Interviewer: A histidine on a helix of our target, an EthD domain-containing protein, meets a cluster of side chains from a nanobody's CDR2 loop.

The target sequence: MAPQKQLVLKLTSFRYKKEGISWKDFHEYGARHHAPMAARIQERHGAYKITHVYTPPITKSLITEKLPWALRPGWKLDDHDVSISMYVPDPETLQAIIADPEFQSLVAGEDHILDQERATVTAGWEEVFLDEGKIVDVERESWEALTAMGQDSKKTSAPEDVRI

The starting nanobody: QVQLQQSGGGLVQAGGSLRLSCAASGRTSSIALRGWFRQAPGKEREFVGGIHGLDGYTTYADSVRGRFTISRDDAKATVYLQMNSLKPEDTAVYYCATEAIIEPGLNFRSEWIWGQGTQVTVSS

The predicted pose of the binder on its target:
């Protein structure tokens, strides 16, 4: 019996560490304060996963020193300091998380740890082809279905701290 | 509305200690972060340290780590900055500040509310 593909909306923010904060403190803020609380809040709203990927200078050099073939001609090495990904079933789940007062309190006050002016965000529907070392052989979403999911959405009017 | 009233500060010799206080009044339930900033003459304002309201997590700038400690008294809605091993380069006007949630929900907004400032001067 082939596994059923679960529809996953992935929202990823790319963030930059503020000058004057050490990498140790930056990571500990994320791991000891932000992520544990964010995980509990998102779990109660039905999120699937939250991940942090930290890319300090030593891991940024990994590509140039150990994996130079991964940087194709004309490609640029991204310089963000952390990416944070939220995995949810639909935009409504994301809206419920963002509107949660505890989540809003958690994300407030990040200007001292993050250079908010540089942050970027993207969202998209995740397609999985290999998972835990196993090929995922399920029917793929059509381009039409993927694009239709975004057409009824409207961005909230320019609120501060749209970033997740 | 949140208002911040600072106290403490003054003149102290290098190696000495001072404690600054910052009492919040008004809608203190809207406070997410309470922090300390400082500005030396001719320099930009810089972050010193902060304490988050949800879990009491503290963060410090590298320049003060190990010497400064933030604590809070929730019953008085007051945060403290204990400054030990003071150096002449710590001389500045110290501001407490808070990020307060002014509009919750999908149109989330917050703003920084600032105390009046307290002079700290570290001599010799």
């Amino acid at each position: 019996m082939a596994p059923q593909k679960q529809l996953v909306l992935k929202l990823t923010s790319f963030r930059y560490k503020k000058e004057g904060i050490s990498w140790k403190d930056f990571h500990e803020y994320g791991a000891r304060h932000h992520a544990p609380m964010a995980a509990r809040i998102q779990e109660r709203h039905g999120a699937y996963k939250i991940t942090h990927v930290y890319t300090p200078p030593i891991t940024k050099s990994l590509i140039t020193e150990k994996l130079p073939w991964a940087l194709r001609p004309g490609w640029k090495l991204d310089d963000h300091d952390v990416s944070i990904s939220m995995y949810v079933p639909d935009p409504e789940t994301l809206q419920a998380i963002i509107a949660d007062p505890e989540f809003q309190s958690l994300v407030a006050g990040e200007d001292h740890i993050l250079d908010q002016e540089r942050a970027t965000v993207t969202a998209g529907w995740e397609e999985v082809f290999l998972d835990e070392g196993k090929i995922v052989d399920v029917e793929r979403e059509s381009w039409e279905a993927l694009t239709a999911m975004g057409q009824d959405s409207k961005k909230t009017s320019a609120p501060e701290d749209v970033r997740i | 509305q949140v208002q911040l009233q600072q106290s403490g500060g003054g003149l102290v010799q290098a190696g000495g200690s001072l404690r600054l206080s910052c009492a919040a009044s008004g809608r203190t339930s809207s406070i997410a972060l309470r922090g300390w900033f400082r500005q030396a003459p001719g320099k930009e304002r810089e972050f010193v340290g902060g304490i988050h309201g949800l879990d009491g997590y503290t963060t410090y700038a590298d320049s003060v780590r190990g010497r400064f400690t933030i604590s809070r008294d929730d019953a008085k809605a007051t945060v403290y900055l204990q400054m030990n091993s003071l150096k002449p380069e710590d001389t500045a006007v110290y501001y407490c500040a808070t990020e307060a949630i002014i509009e919750p929900g999908l149109n989330f907004r917050s703003e920084w509310i600032w105390g009046q400032g307290t002079q700290v001067t570290v001599s010799s």

How do they fit together?

Designer: Every structure and binding change here is computed from predicted interfaces, not measured. Numbering runs sequentially along each chain, with no antibody scheme. That histidine is target H33, met by binder H52, D55 and Y57. CDR1 lies against target S105, G109 and H112, while CDR3 reaches Q104 and D111.

Interviewer: Is predicted binding better after H52Y+Y57T+F108S, or not?

Designer: Not. It's worse. Binder H52 and Y57 both lean on target H33 and hydrogen-bond to the target backbone, while binder F108 touches target Q104. The mutant has no reliable pose. Enlarging one ring and removing two plausibly spoils the fit, but the blame can't be divided.

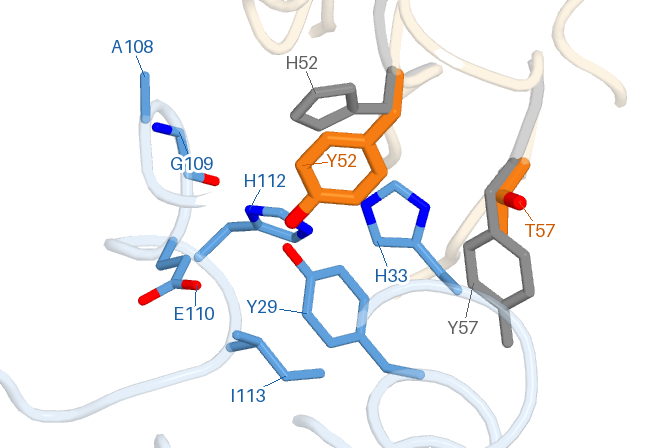
H52Y+Y57T overlaid on the earlier pose near target Y29, H33 and A108, with old side chains gray, new ones orange and target residues blue. In every panel, a dashed line is a polar contact in that particular model; the description keeps to bonds found in a majority of the models.

Interviewer: In what direction, if any, would D55L+Y57F+R109F move binding?

Designer: Downward, by prediction. Leucine can't keep binder D55's hydrogen bond to target H33, and phenylalanine lacks the hydroxyl that Y57 offers the backbone of target Y29. Binder R109, in CDR3, has no stable contact. Those lost bonds may matter, though the new placement is uncertain.

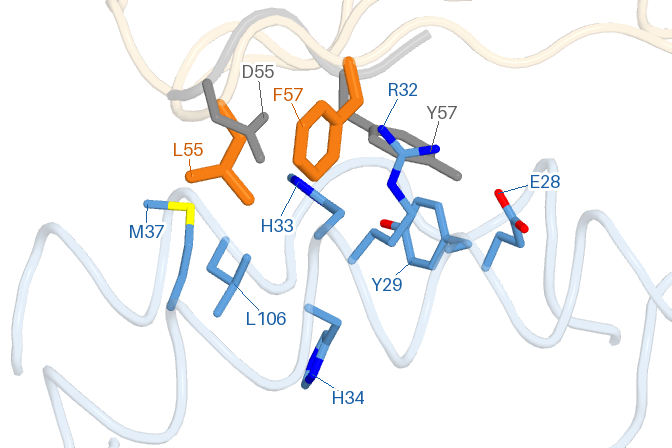
D55L+Y57F overlaid on the earlier pose, beside target Y29, H33 and M37.

Interviewer: Is the D55Y mutant going to bind worse?

Designer: Yes, it's predicted to be worse. Binder D55 fits against target H33 and M37. There is no dependable pose with tyrosine, so I can only infer that a bulky ring is a poor substitute for a short, charged hydrogen-bond partner.

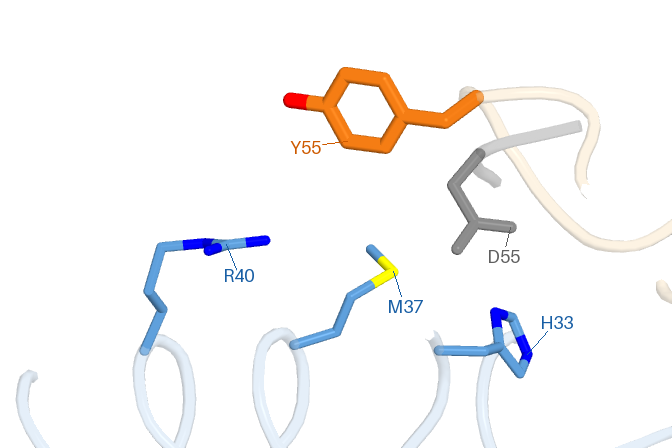
D55Y overlaid on the earlier pose, with target H33, M37 and R40.

Interviewer: What's the likely effect of Y57R+F108L+W112H?

Designer: Likely a loss in modelled binding. Binder Y57 rests on target Y29 and H33. In CDR3, F108 meets target Q104, and W112 hydrogen-bonds to target D111. Shedding so much aromatic surface may be the cost, but the new contacts are unresolved.

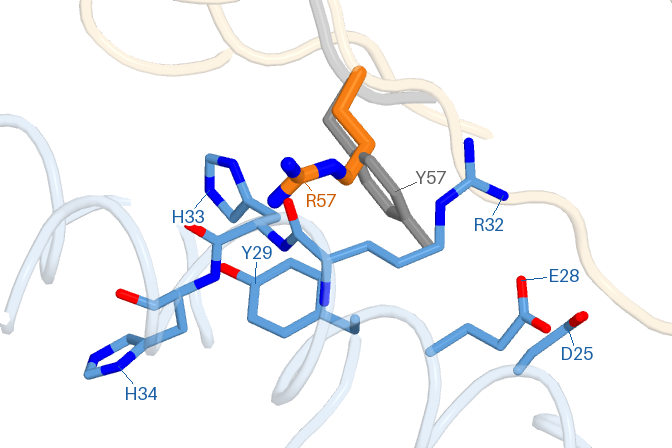
Y57R overlaid on the earlier pose, among target E28, Y29, R32 and H33.

Interviewer: Does D55S+L106Y favour or disfavour binding?

Designer: It disfavours predicted binding. Serine removes the charge beside target H33, and tyrosine adds bulk where binder L106, in CDR3, meets target Q95 and A99. Either could hurt, and no trustworthy pose emerges.

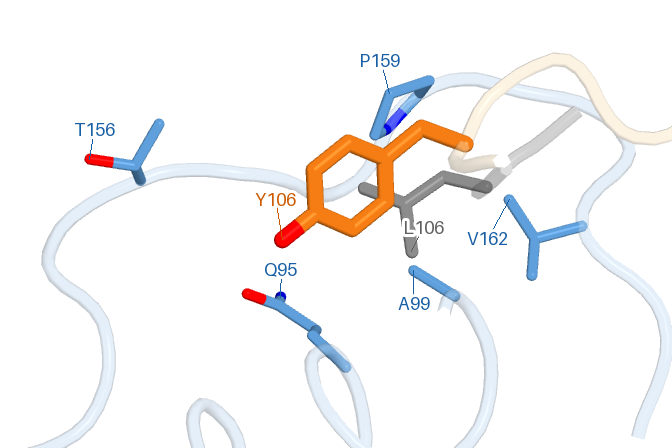
Binder L106Y with target Q95 and A99.

Interviewer: Is binding better after L33P+S110V, or not?

Designer: It's expected to be worse. Binder L33, in CDR1, covers target G109 and H112, whereas S110, in CDR3, has no lasting partner. Proline may shrink that cover or distort the backbone, though the mutant can't be placed with confidence.

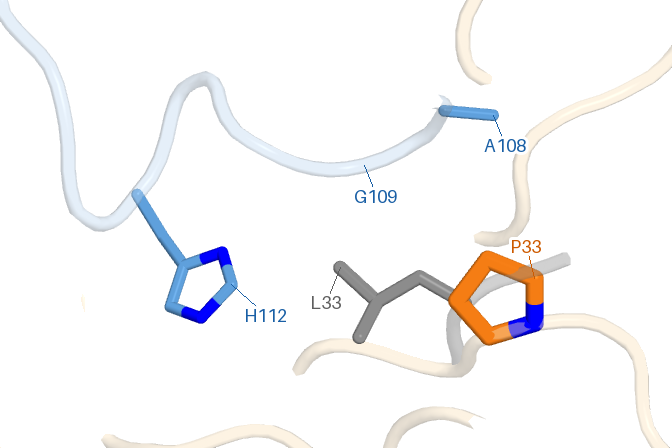
L33P overlaid on the earlier pose, near target A108, G109 and H112.

Interviewer: Which way, if any, would L54D move binding?

Designer: Downward, in the model. Binder L54, in CDR2, nestles among target M37, E102, S105 and L106. The aspartate mutant finds no convincing pose, presumably because it brings a negative charge to greasy side chains and a glutamate.

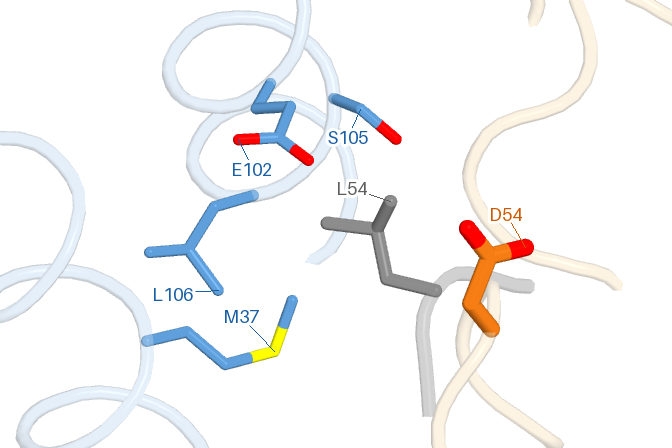
L54D among target M37, E102, S105 and L106.

Interviewer: Is the A32P mutant going to bind worse?

Designer: No, better, by prediction. In CDR1, alanine touches target S105. Proline also reaches A108, and elsewhere binder P104 meets target P101. The added packing or a stiffer loop could explain it. This replaces the starting nanobody as the working design.

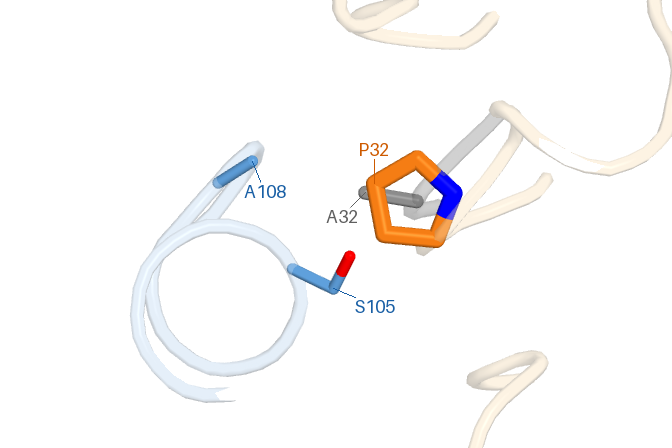
A32P beside target S105 and A108.

Interviewer: What's the likely effect of P32A+R34M+E99K on that design?

Designer: Likely a gain in computed binding. Binder E99, in CDR3, pairs with target R163 and bonds to the G109 backbone, but sits near acidic D161. K99 instead forms a salt bridge with target D111. Binder A32 gives up proline's contact with target A108, and CDR1 position 34 has no steady partner before or after. Binder H52 also shifts, losing backbone bonds to target S105 and L106. The new charge pairing is an appealing explanation, but it isn't isolated. The working design is now the start plus R34M+E99K.

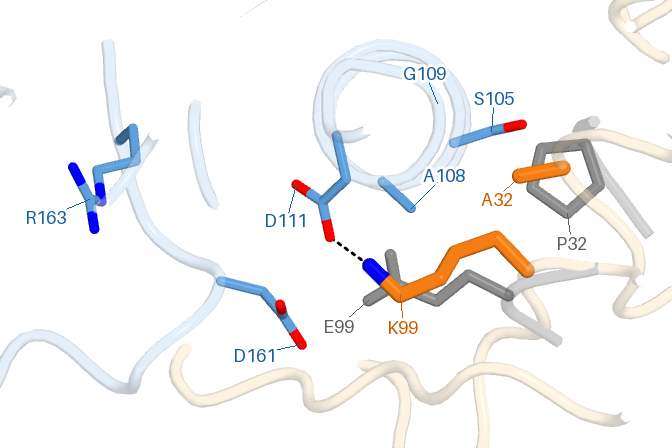
P32A+E99K with target S105, A108, D111, D161 and R163.

Interviewer: Does L33F+N107G+R109N favour or disfavour binding?

Designer: It disfavours binding in the prediction. Binder L33 now touches only target H112, and phenylalanine adds G109. In CDR3, N107 and R109 merely graze the target's tail. G107 gains a backbone bond to target Q104, while N109 has no stable partner. Binder H52 rearranges, and binder T59 leaves target I113. These mixed changes don't clearly explain the loss.

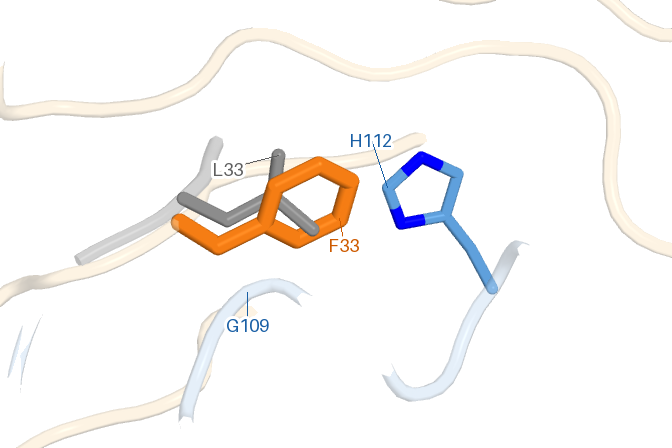
L33F against target G109 and H112.

Interviewer: Is binding better after L33N, or not?

Designer: Not. It's predicted to be far worse. Leucine offers target H112 a nonpolar face, which polar asparagine probably can't replace. No credible pose remains to check that against.

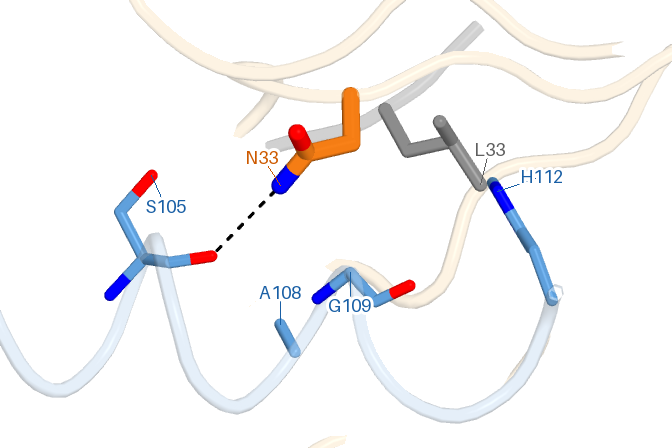
L33N near target S105, A108, G109 and H112.

Interviewer: In what direction would L33F+G53A move binding?

Designer: Upward, as modelled. Binder F33 again spans target G109 and H112, and a glycine's lack of side chain plausibly leaves room for the ring. CDR2 position 53 makes no steady contact either way, but neighbouring H52 regains its bond to the backbone of target S105. Alanine may steady the loop. Since L33F loses in other company, the credit belongs to the pair, and both join the working design.

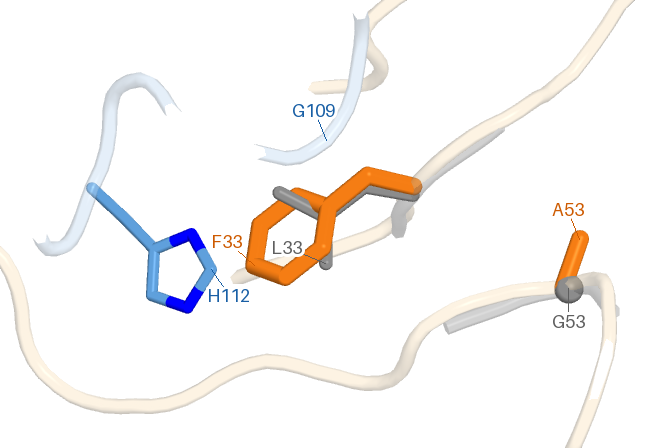
L33F+G53A with target G109 and H112.

Interviewer: Is the T59D+K99H+W112Y mutant going to bind worse?

Designer: Yes, worse, the prediction says. In CDR2, D59 keeps threonine's hydrogen bond to target H112 and adds contact with I113. Binder Y112 rests on target D111 as tryptophan does. Binder H99 gains a bond to the backbone of target A108 but forfeits the D111 salt bridge, which is my suspect among the three mutations.

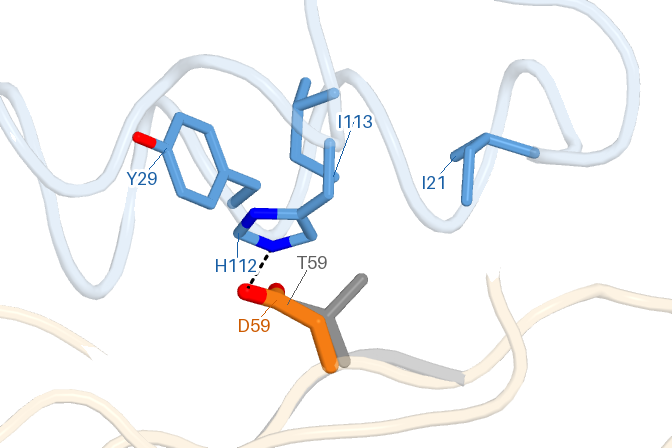
T59D among target I21, Y29, H112 and I113.

Interviewer: What's the likely effect of F33Y?

Designer: Likely a large loss in predicted binding. Tyrosine keeps the contacts with target G109 and H112, and even hydrogen-bonds to H112. However, binder I101 loses target S105, and binder L106 loses target A99. Accommodating the hydroxyl may displace CDR3, so an extra hydrogen bond needn't be a net benefit.

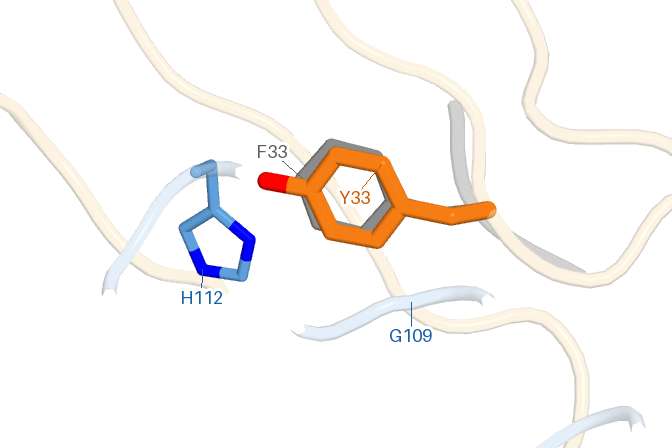
F33Y beside target G109 and H112.

Interviewer: Does D55S+G105S+S110T favour or disfavour binding?

Designer: It strongly disfavours modelled binding. Binder S55 still hydrogen-bonds to target H33, but lacks aspartate's charge and its packing against H33 and M37. In CDR3, position 105 keeps its backbone bond to target Q104, and 110 still just brushes target A108. That points toward D55S without proving it.

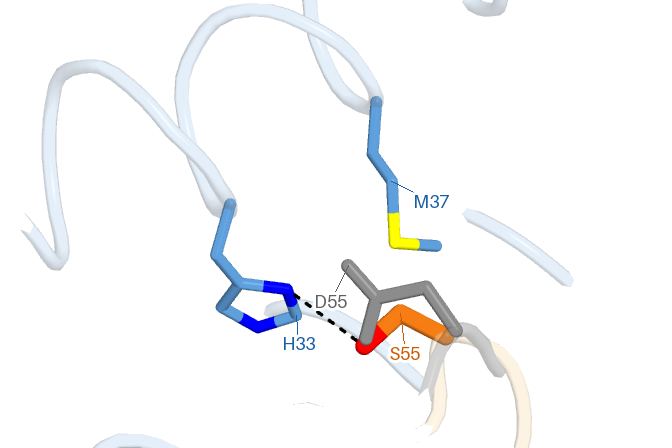
D55S with target H33 and M37.

Interviewer: Is binding better after L54M+Y57T, or not?

Designer: It's computed to be far worse. Binder M54 keeps leucine's neighbours except target L106. Binder T57 touches and hydrogen-bonds to target H33, but loses tyrosine's packing on Y29 and its bonds to the E28 and Y29 backbone. Leucine's branched shape and tyrosine's reach may both matter.

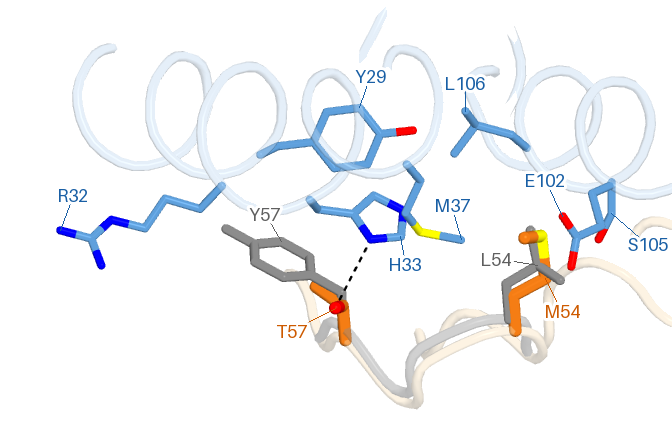
L54M+Y57T among target Y29, H33, M37 and L106.

Interviewer: Which design comes out best overall?

Designer: The one carrying L33F+R34M+G53A+E99K. It is predicted to bind far better than the start, with a confidently modelled interface.

Its sequence: QVQLQQSGGGLVQAGGSLRLSCAASGRTSSIAFMGWFRQAPGKEREFVGGIHALDGYTTYADSVRGRFTISRDDAKATVYLQMNSLKPEDTAVYYCATKAIIEPGLNFRSEWIWGQGTQVTVSS

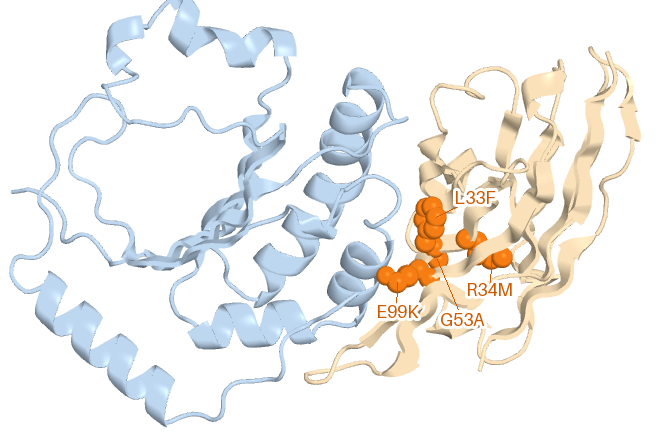
The whole final complex, with the target pale blue, the binder pale orange and side chains that differ from the start as orange spheres.

Interviewer: What does this target want from a binder?

Designer: Around target H33, the predictions favour keeping CDR2's contact residues: branched, nonpolar L54, short, acidic D55, and the hydrogen-bonding rings of H52 and Y57. They favour a nonpolar side chain at binder 33 over target G109 and H112, with phenylalanine best when accompanied by A53. They also favour lysine at binder 99, opposite target D111. The evidence for binder 52, 57 and 99 comes only from combined mutations.

CDR3's I101, L106, F108 and W112 supply further packing. Framework F47 lies on target I21 and H112, and framework R65 pairs with target D25, though neither is varied.

The predictions argue against an acid at binder 54, a bulky ring at 55, and asparagine or tyrosine at 33. More tentatively, they argue against shortening 57 or trading close packing for one more hydrogen bond.